# Review of a minibinder against a multi-sensor hybrid histidine kinase

The target is a multi-sensor hybrid histidine kinase from Pseudomonadota, possibly a single domain of it.

Target sequence: MSDADLNLLPLIDDEVIVELRDVMEDGFAELINIFLQDLPVQIEQLQGAIAQGNADDLYRVAHKLKSGCGSIGAPRLTELVRRLEQAGRQKTLEGAVELLRQAETVAGETVAGLQAQLN

Starting binder sequence: SEEDERKFRKKKIKKLLEKIAKRLEKFVEEEGGGGDDKESLEAILKFFESDGDDDLIEDLWDFISSFLAEYRRVRKKKKR

The predicted pose of the binder on its target:
């Protein structure tokens, strides 16, 4: 698969959100808040792994974050984190700084979108 | 303290997983789904009871992913 334009992926997958609301019921807000509380910590861990040149940590943290992003319905952030995961898996950190910068930007937009789901 | 916050968070996540498990069991019973997701839930809960450690957040999202997949299968059976 080619590197698709990230802007073609939605920030929030409305179908996943509907499914989460149905499955989680009154636990929906709690799940969103858990994701939102963890996200900045996981991003700091990605930054640290890249700064230290630690591909194994980059892979491990990105793998965990990718799972959460996909489950919460954040496909654009998921794809960026998948690329960071791939960089860690292949031990090729070239370009990981730019991928992280993009992920930080999209994470901010994703946070705003998820917070709107709590209103 | 950080340790107290970790224990409180673990309790909250465990309760959330229990709510999800009940919801999915109900869907499976109503639509005749499989028991594999019940086994996955039991394994996750047993792990949390053993005071499992730093895998908590990864276990949560893997669990959520598994239940969403089963939920989607049940929904497809319910409607053509």
């Amino acid at each position: 698969m080619s590197d698709a334009d990230l802007n073609l992926l939605p920030l929030i997958d409305d179908e996943v959100i509907v499914e989460l609301r149905d499955v989680m019921e009154d636990g929906f807000a709690e799940l969103i808040n858990i994701f939102l509380q963890d996200l900045p910590v996981q991003i700091e861990q990605l930054q640290g792994a890249i700064a230290q040149g630690n591909a194994d940590d980059l892979y491990r943290v990105a793998h965990k974050l990718k799972s959460g992003c996909g489950s919460i319905g954040a496909p654009r952030l998921t794809e960026l984190v998948r690329r960071l995961e791939q960089a860690g898996r292949q031990k090729t950190l070239e370009g990981a700084v730019e991928l992280l910068r993009q992920a930080e930007t999209v994470a901010g937009e994703t946070v705003a979108g998820l917070q709107a789901q709590l209103n | 303290s950080e340790e107290d916050e970790r224990k409180f968070r673990k309790k909250k996540i465990k309760k959330l997983l229990e709510k999800i498990a009940k919801r999915l069991e109900k869907f499976v019973e109503e639509e005749g789904g499989g028991g594999d997701d019940k086994e996955s839930l039991e394994a996750i809960l047993k792990f949390f009871e053993s005071d499992g450690d730093d895998d908590l957040i990864e276990d949560l999202w893997d669990f959520i992913s598994s239940f969403l997949a089963e939920y989607r299968r049940v929904r497809k059976k319910k409607k053509r």

All structures and binding outcomes here are computed predictions, and none comes from an experiment.

Trial 1. Against the reference (the best design so far, here the starting one), K12->R likely ties on binding. K12, in the binder's first helix, only grazes target E30, whereas arginine forms a salt bridge with it. An exposed ion pair competes with water, which may be why this one brings no clear gain. The reference keeps K12.

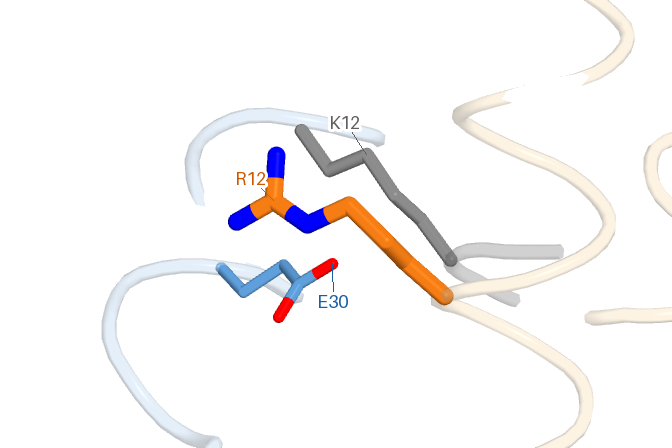
K12->R beside target E30, with the old side chain in gray, the new one in orange and the target residue in blue. In every panel, a dashed line is a polar contact in that particular model; the text counts only contacts that most of the models share.

Trial 2. For the F67->L variant, the interface is predicted to bind no differently. Neither side chain at this position in the binder's third helix makes a lasting contact with the target, although binder L24 now rests against target V23. The aromatic ring appears dispensable in this setting, and the mutation is not kept.

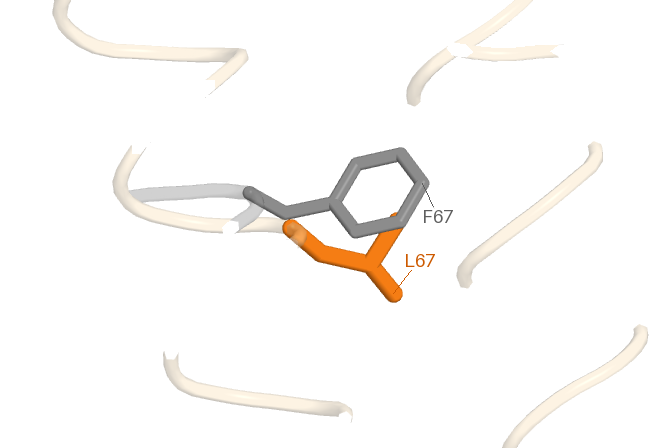
F67->L, with no target residue near enough to be drawn.

Trial 3. The binder bearing I57->V is expected to stick to the target about as well as the reference. I57, in the third helix, has no stable target contact. The shorter valine lies against target D38, and binder D55 gains a salt bridge to target K64. These additions seem to be worth little, and I57 stays.

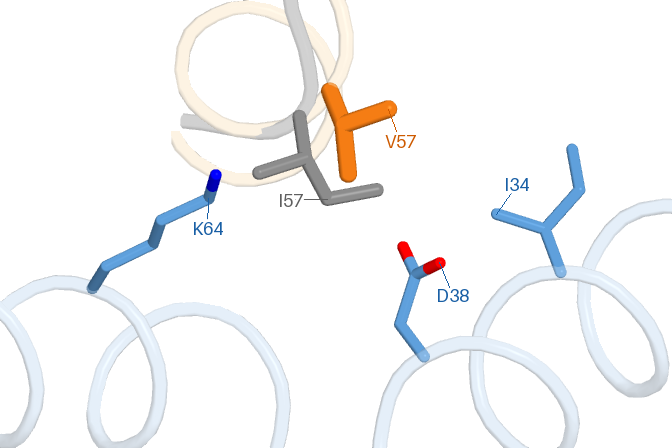
I57->V with target I34, D38 and K64.

Trial 4. R72->Y probably impairs binding. R72, in the third helix, both lies against target E19 and forms a salt bridge with it. Tyrosine keeps the packing but has no charge to offer, and binder Y71 stops packing against target D22. Binder R75 picks up a salt bridge to E19, apparently without making up the loss. R72 is retained.

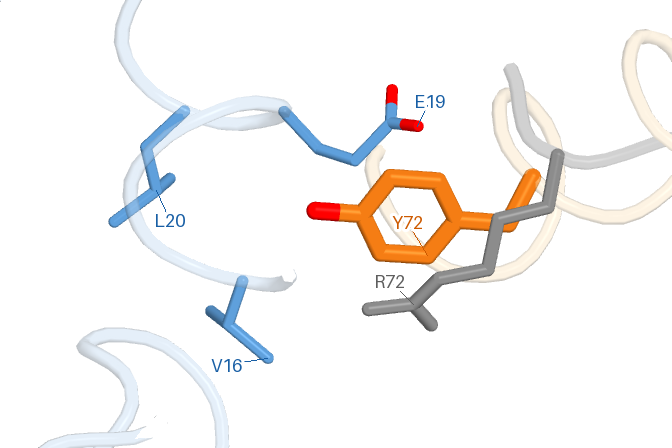
R72->Y with target V16, E19 and L20.

Trial 5. Against the reference, D62->N likely ties on binding. Aspartate and asparagine both just brush target S67 from the third helix, so the charge seems unimportant here. Elsewhere, binder D55 pairs with target K64, and binder L60 and L68 meet target L31 and E19 respectively, to no net effect. The reference is unchanged.

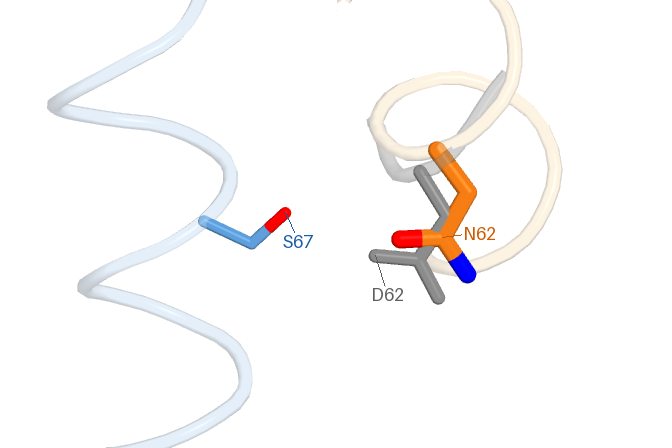
D62->N beside target S67.

Trial 6. For the F63->A variant, the interface is predicted to bind better. Neither residue makes a steady target contact, so the effect looks indirect. Along the same third helix, binder L60 gains packing with target L31, binder I64 with target M24, and binder L68 with target E19. Removing the bulky ring may let the helix settle closer, though the L60 and L68 contacts also appear with D62->N and cannot be the whole explanation. This variant becomes the reference.

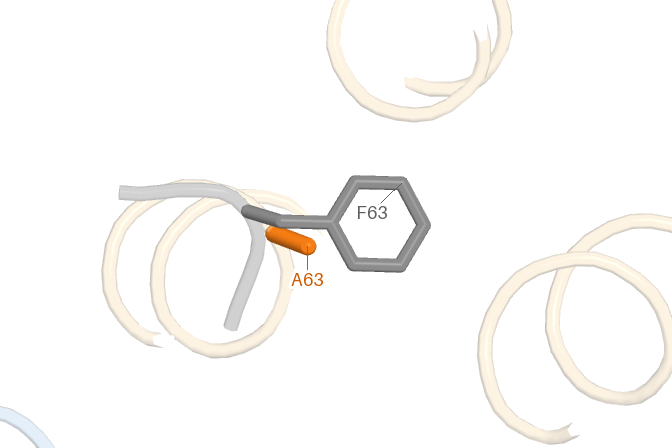
F63->A, with no target residue close enough to be shown.

Trial 7. The binder bearing I20->Y is expected to stick to the target less well than the reference. I20, in the first helix, sits against target M24. Tyrosine reaches target V23, M24 and G27 and hydrogen bonds to the backbone of the latter two. However, binder K19 loses its salt bridge to target E30, and binder F67 comes away from target V23. The larger ring may win its own contacts by displacing its neighbours. I20 stays.

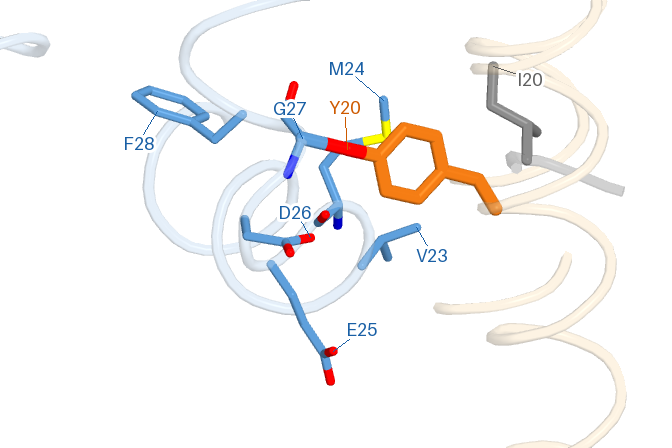
I20->Y with target residues including V23, M24 and G27.

Trial 8. R72->E probably weakens binding. The salt bridge to target E19 gives way to a pair of negative charges close together. Binder I64 and L68 also lose their packing with target M24 and V23 respectively, while binder K12 replaces K19 as the partner of target E30. Since tyrosine and glutamate both fare worse, the positive charge facing E19 is the likely asset at position 72. The mutation is dropped.

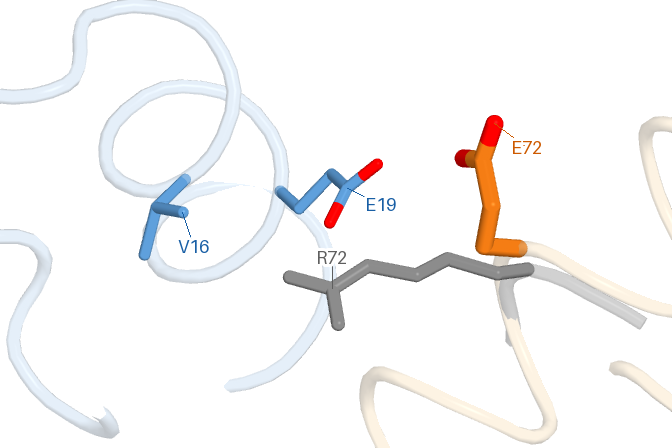
R72->E with target V16 and E19.

Trial 9. Against the reference, which now carries A63, K12->R likely wins on binding. Here the lysine only skims target I34 and Q37. Arginine forms a salt bridge with target E30, lies along I34 and hydrogen bonds to Q37. Binder K19 gives up target E30 and rests on target G27, and binder S65 gains a hydrogen bond to target S71. In trial 1 the same mutation makes only the salt bridge and ties, so the benefit plausibly comes from using both the long chain and the polar tip of arginine. R12 joins A63 in the reference.

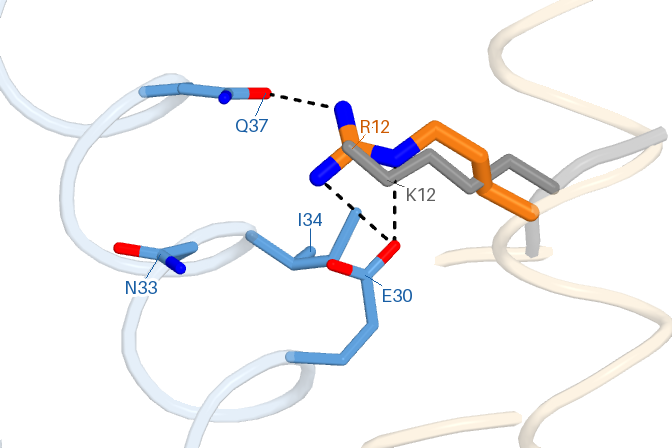
K12->R with target E30, N33, I34 and Q37.

Trial 10. For the W61->F variant, the interface is predicted to bind worse. W61, in the third helix, packs against target L31, F35, S67, G68, S71 and I72, and its backbone hydrogen bonds to S71. Phenylalanine keeps much of this but no longer packs against either serine. Binder S65 also loses its hydrogen bond to target S71, and binder K19 leaves target G27. The smaller ring probably fills this largely hydrophobic site less completely, and W61 is retained.

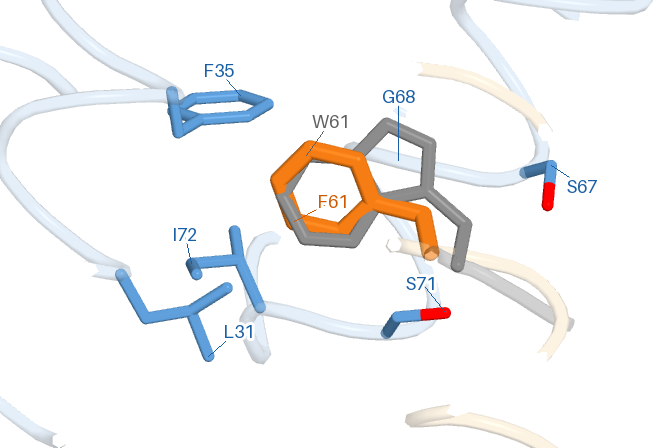
W61->F with target L31, F35, S67, G68, S71 and I72.

Trial 11. The binder bearing I64->A is expected to stick to the target about as well as the reference. I64, a helical turn beyond W61, contacts target M24, L31 and S71, while alanine hardly reaches L31. Binder L16 now packs against target M24, which may offset the missing bulk. A well-connected side chain can thus prove replaceable, but with no gain the reference keeps I64.

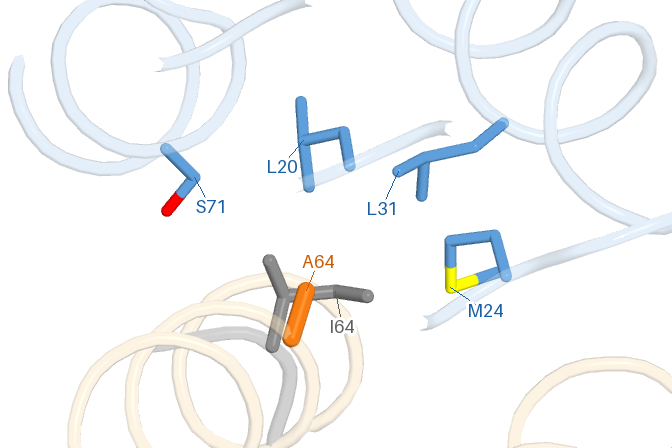
I64->A with target L20, M24, L31 and S71.

Trial 12. W61->L probably impairs binding severely. Of the tryptophan's partners, leucine keeps only target G68. It loses the hydrophobic L31, F35 and I72, along with the serine contacts, and new packing between binder I57 and target I34 does not rescue it. The decline from tryptophan to phenylalanine to leucine suggests that this site needs a broad aromatic surface, and that hydrophobicity alone is not enough. W61 stays.

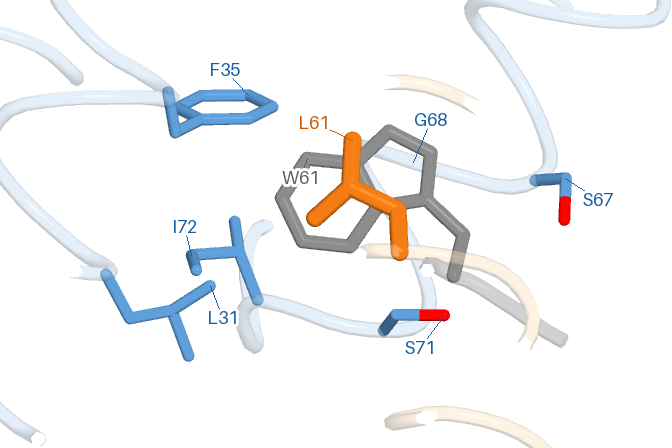
W61->L with target L31, F35, S67, G68, S71 and I72.

Trial 13. Against the reference, E58->D likely ties on binding. Both acids lie against target K64 from the third helix, neither forms a salt bridge with it, and the other contacts hold. Side-chain length seems to matter little here, and E58 is left in place.

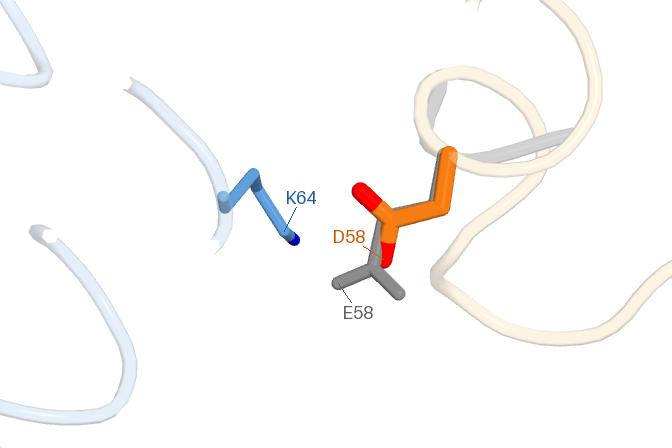
E58->D beside target K64.

Trial 14. For the L16->A variant, the interface is predicted to bind far worse. L16, in the first helix, packs against target E30, L31 and I34. Alanine loses L31 and only grazes the others. Binder K19 also loses its salt bridge to target D26, binder I64 its packing with target M24, and binder S65 its hydrogen bond to target S71. With losses across both binding helices, L16 looks like a hydrophobic anchor that positions its surroundings. The mutation is discarded.

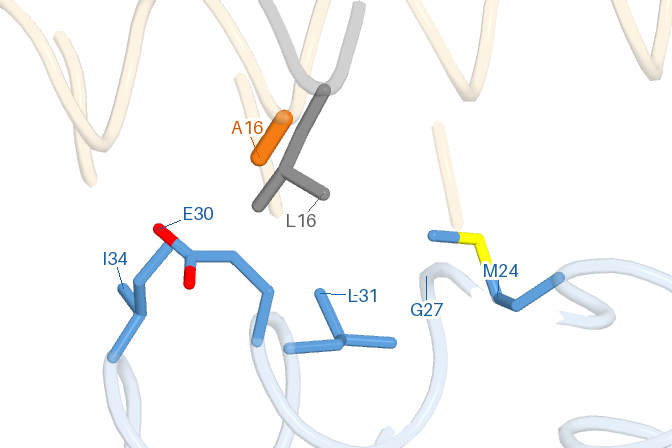
L16->A with target M24, G27, E30, L31 and I34.

Trial 15. The binder bearing I64->Y is expected to stick to the target much less well than the reference. Tyrosine keeps the isoleucine's contacts and extends to target L20 and V23, but binder L68 loses those very residues, and the backbone of binder W61 loses its hydrogen bond to target S71. Given that alanine is tolerated here, crowding is the likely cause: the ring seems to take space that L68 already uses. I64 is retained.

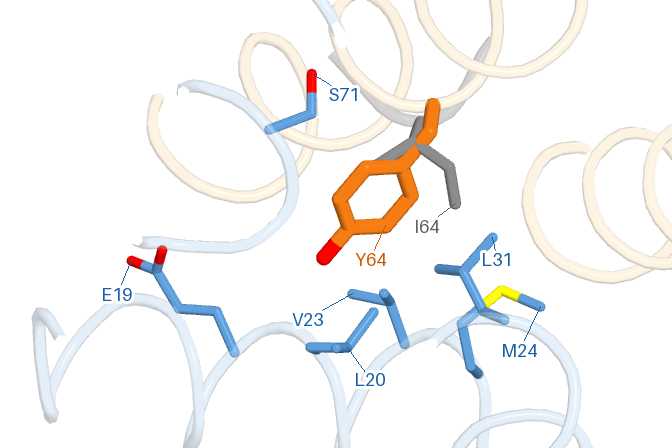
I64->Y with target E19, L20, V23, M24, L31 and S71.

Trial 16. D55->N probably impairs binding. D55, in the loop before the third helix, makes only marginal contact with target K64, and asparagine makes no steady contact at all. Farther away, binder R12 loses its hydrogen bond to target Q37, and binder L16 and K19 come off target E30 and G27 respectively. Attraction between the aspartate and K64 may help, but so faint a contact does not fully explain the result. D55 stays.

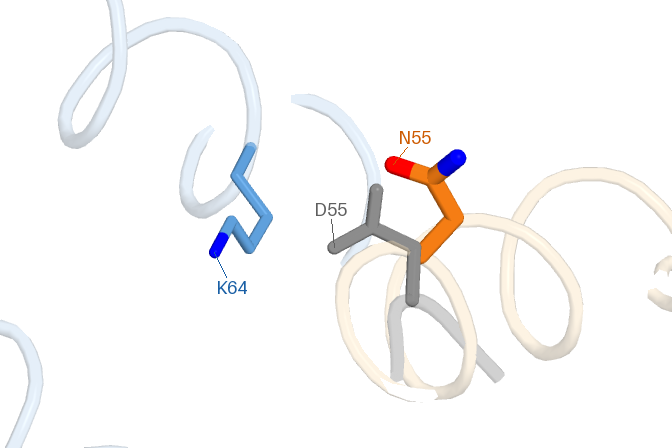
D55->N near target K64.

Trial 17. Against the reference, R9->F likely wins on binding. R9, in the first helix, forms a salt bridge with target D38. Phenylalanine gives that up and packs against target I34 and Q37, and binder I13 also closes on I34. Binder W61 loses its packing with target S67 and its backbone hydrogen bond to target S71. Covering the nonpolar I34 is apparently worth more than these losses, and the mutation is carried forward.

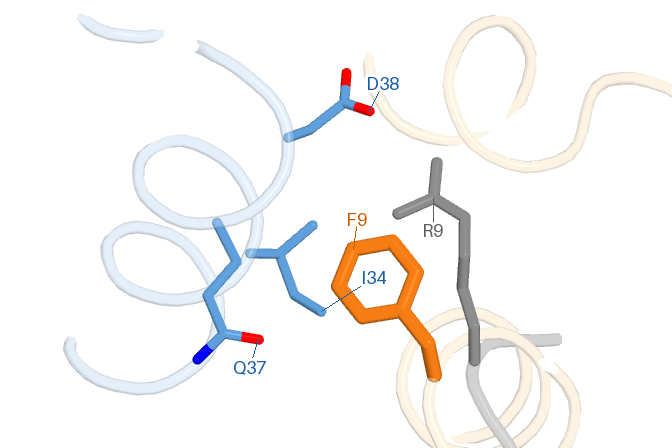
R9->F with target I34, Q37 and D38.

The best design overall is R9->F + K12->R + F63->A. It is predicted to bind far better than the starting binder, and its interface is modelled with confidence.

Final binder sequence: SEEDERKFFKKRIKKLLEKIAKRLEKFVEEEGGGGDDKESLEAILKFFESDGDDDLIEDLWDAISSFLAEYRRVRKKKKR

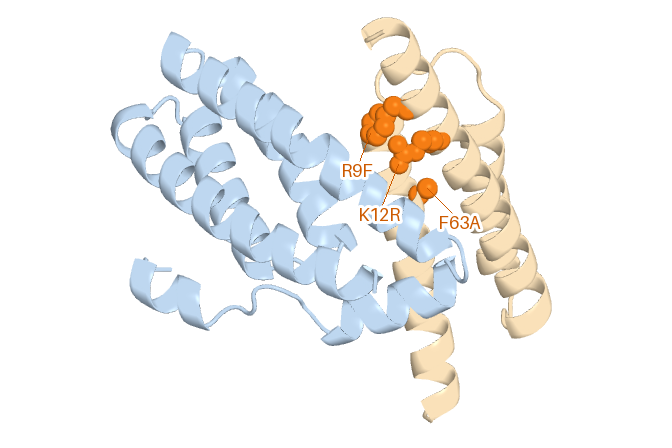
The final complex, with the target in pale blue, the binder in pale orange and the side chains that differ from the start as orange spheres.

For this target, the predictions favor a hydrophobic centre built on binder W61 and L16. Position 61 needs a large aromatic side chain against target L31, F35, G68 and I72, and tryptophan is the best of those tried. Position 16 needs enough aliphatic bulk to reach target L31. Next to this centre, target I34 rewards cover from binder F9 and R12, the arginine also engaging target E30 and Q37.

At the edges, the predictions favor a positive charge at binder position 72, facing target E19, and aspartate over asparagine at position 55, which pairs with target K64 in the final design. Alanine does better than phenylalanine at position 63, apparently indirectly. The conservative changes tried at binder positions 57, 58, 62 and 67 make little predicted difference.

The changes to avoid are shrinking binder W61 or L16, removing the charge at 72 or 55, and placing tyrosine at 20 or 64, where extra contacts come at the neighbours' expense. The predictions favor side chains that fit the available space and leave the surrounding contacts largely intact.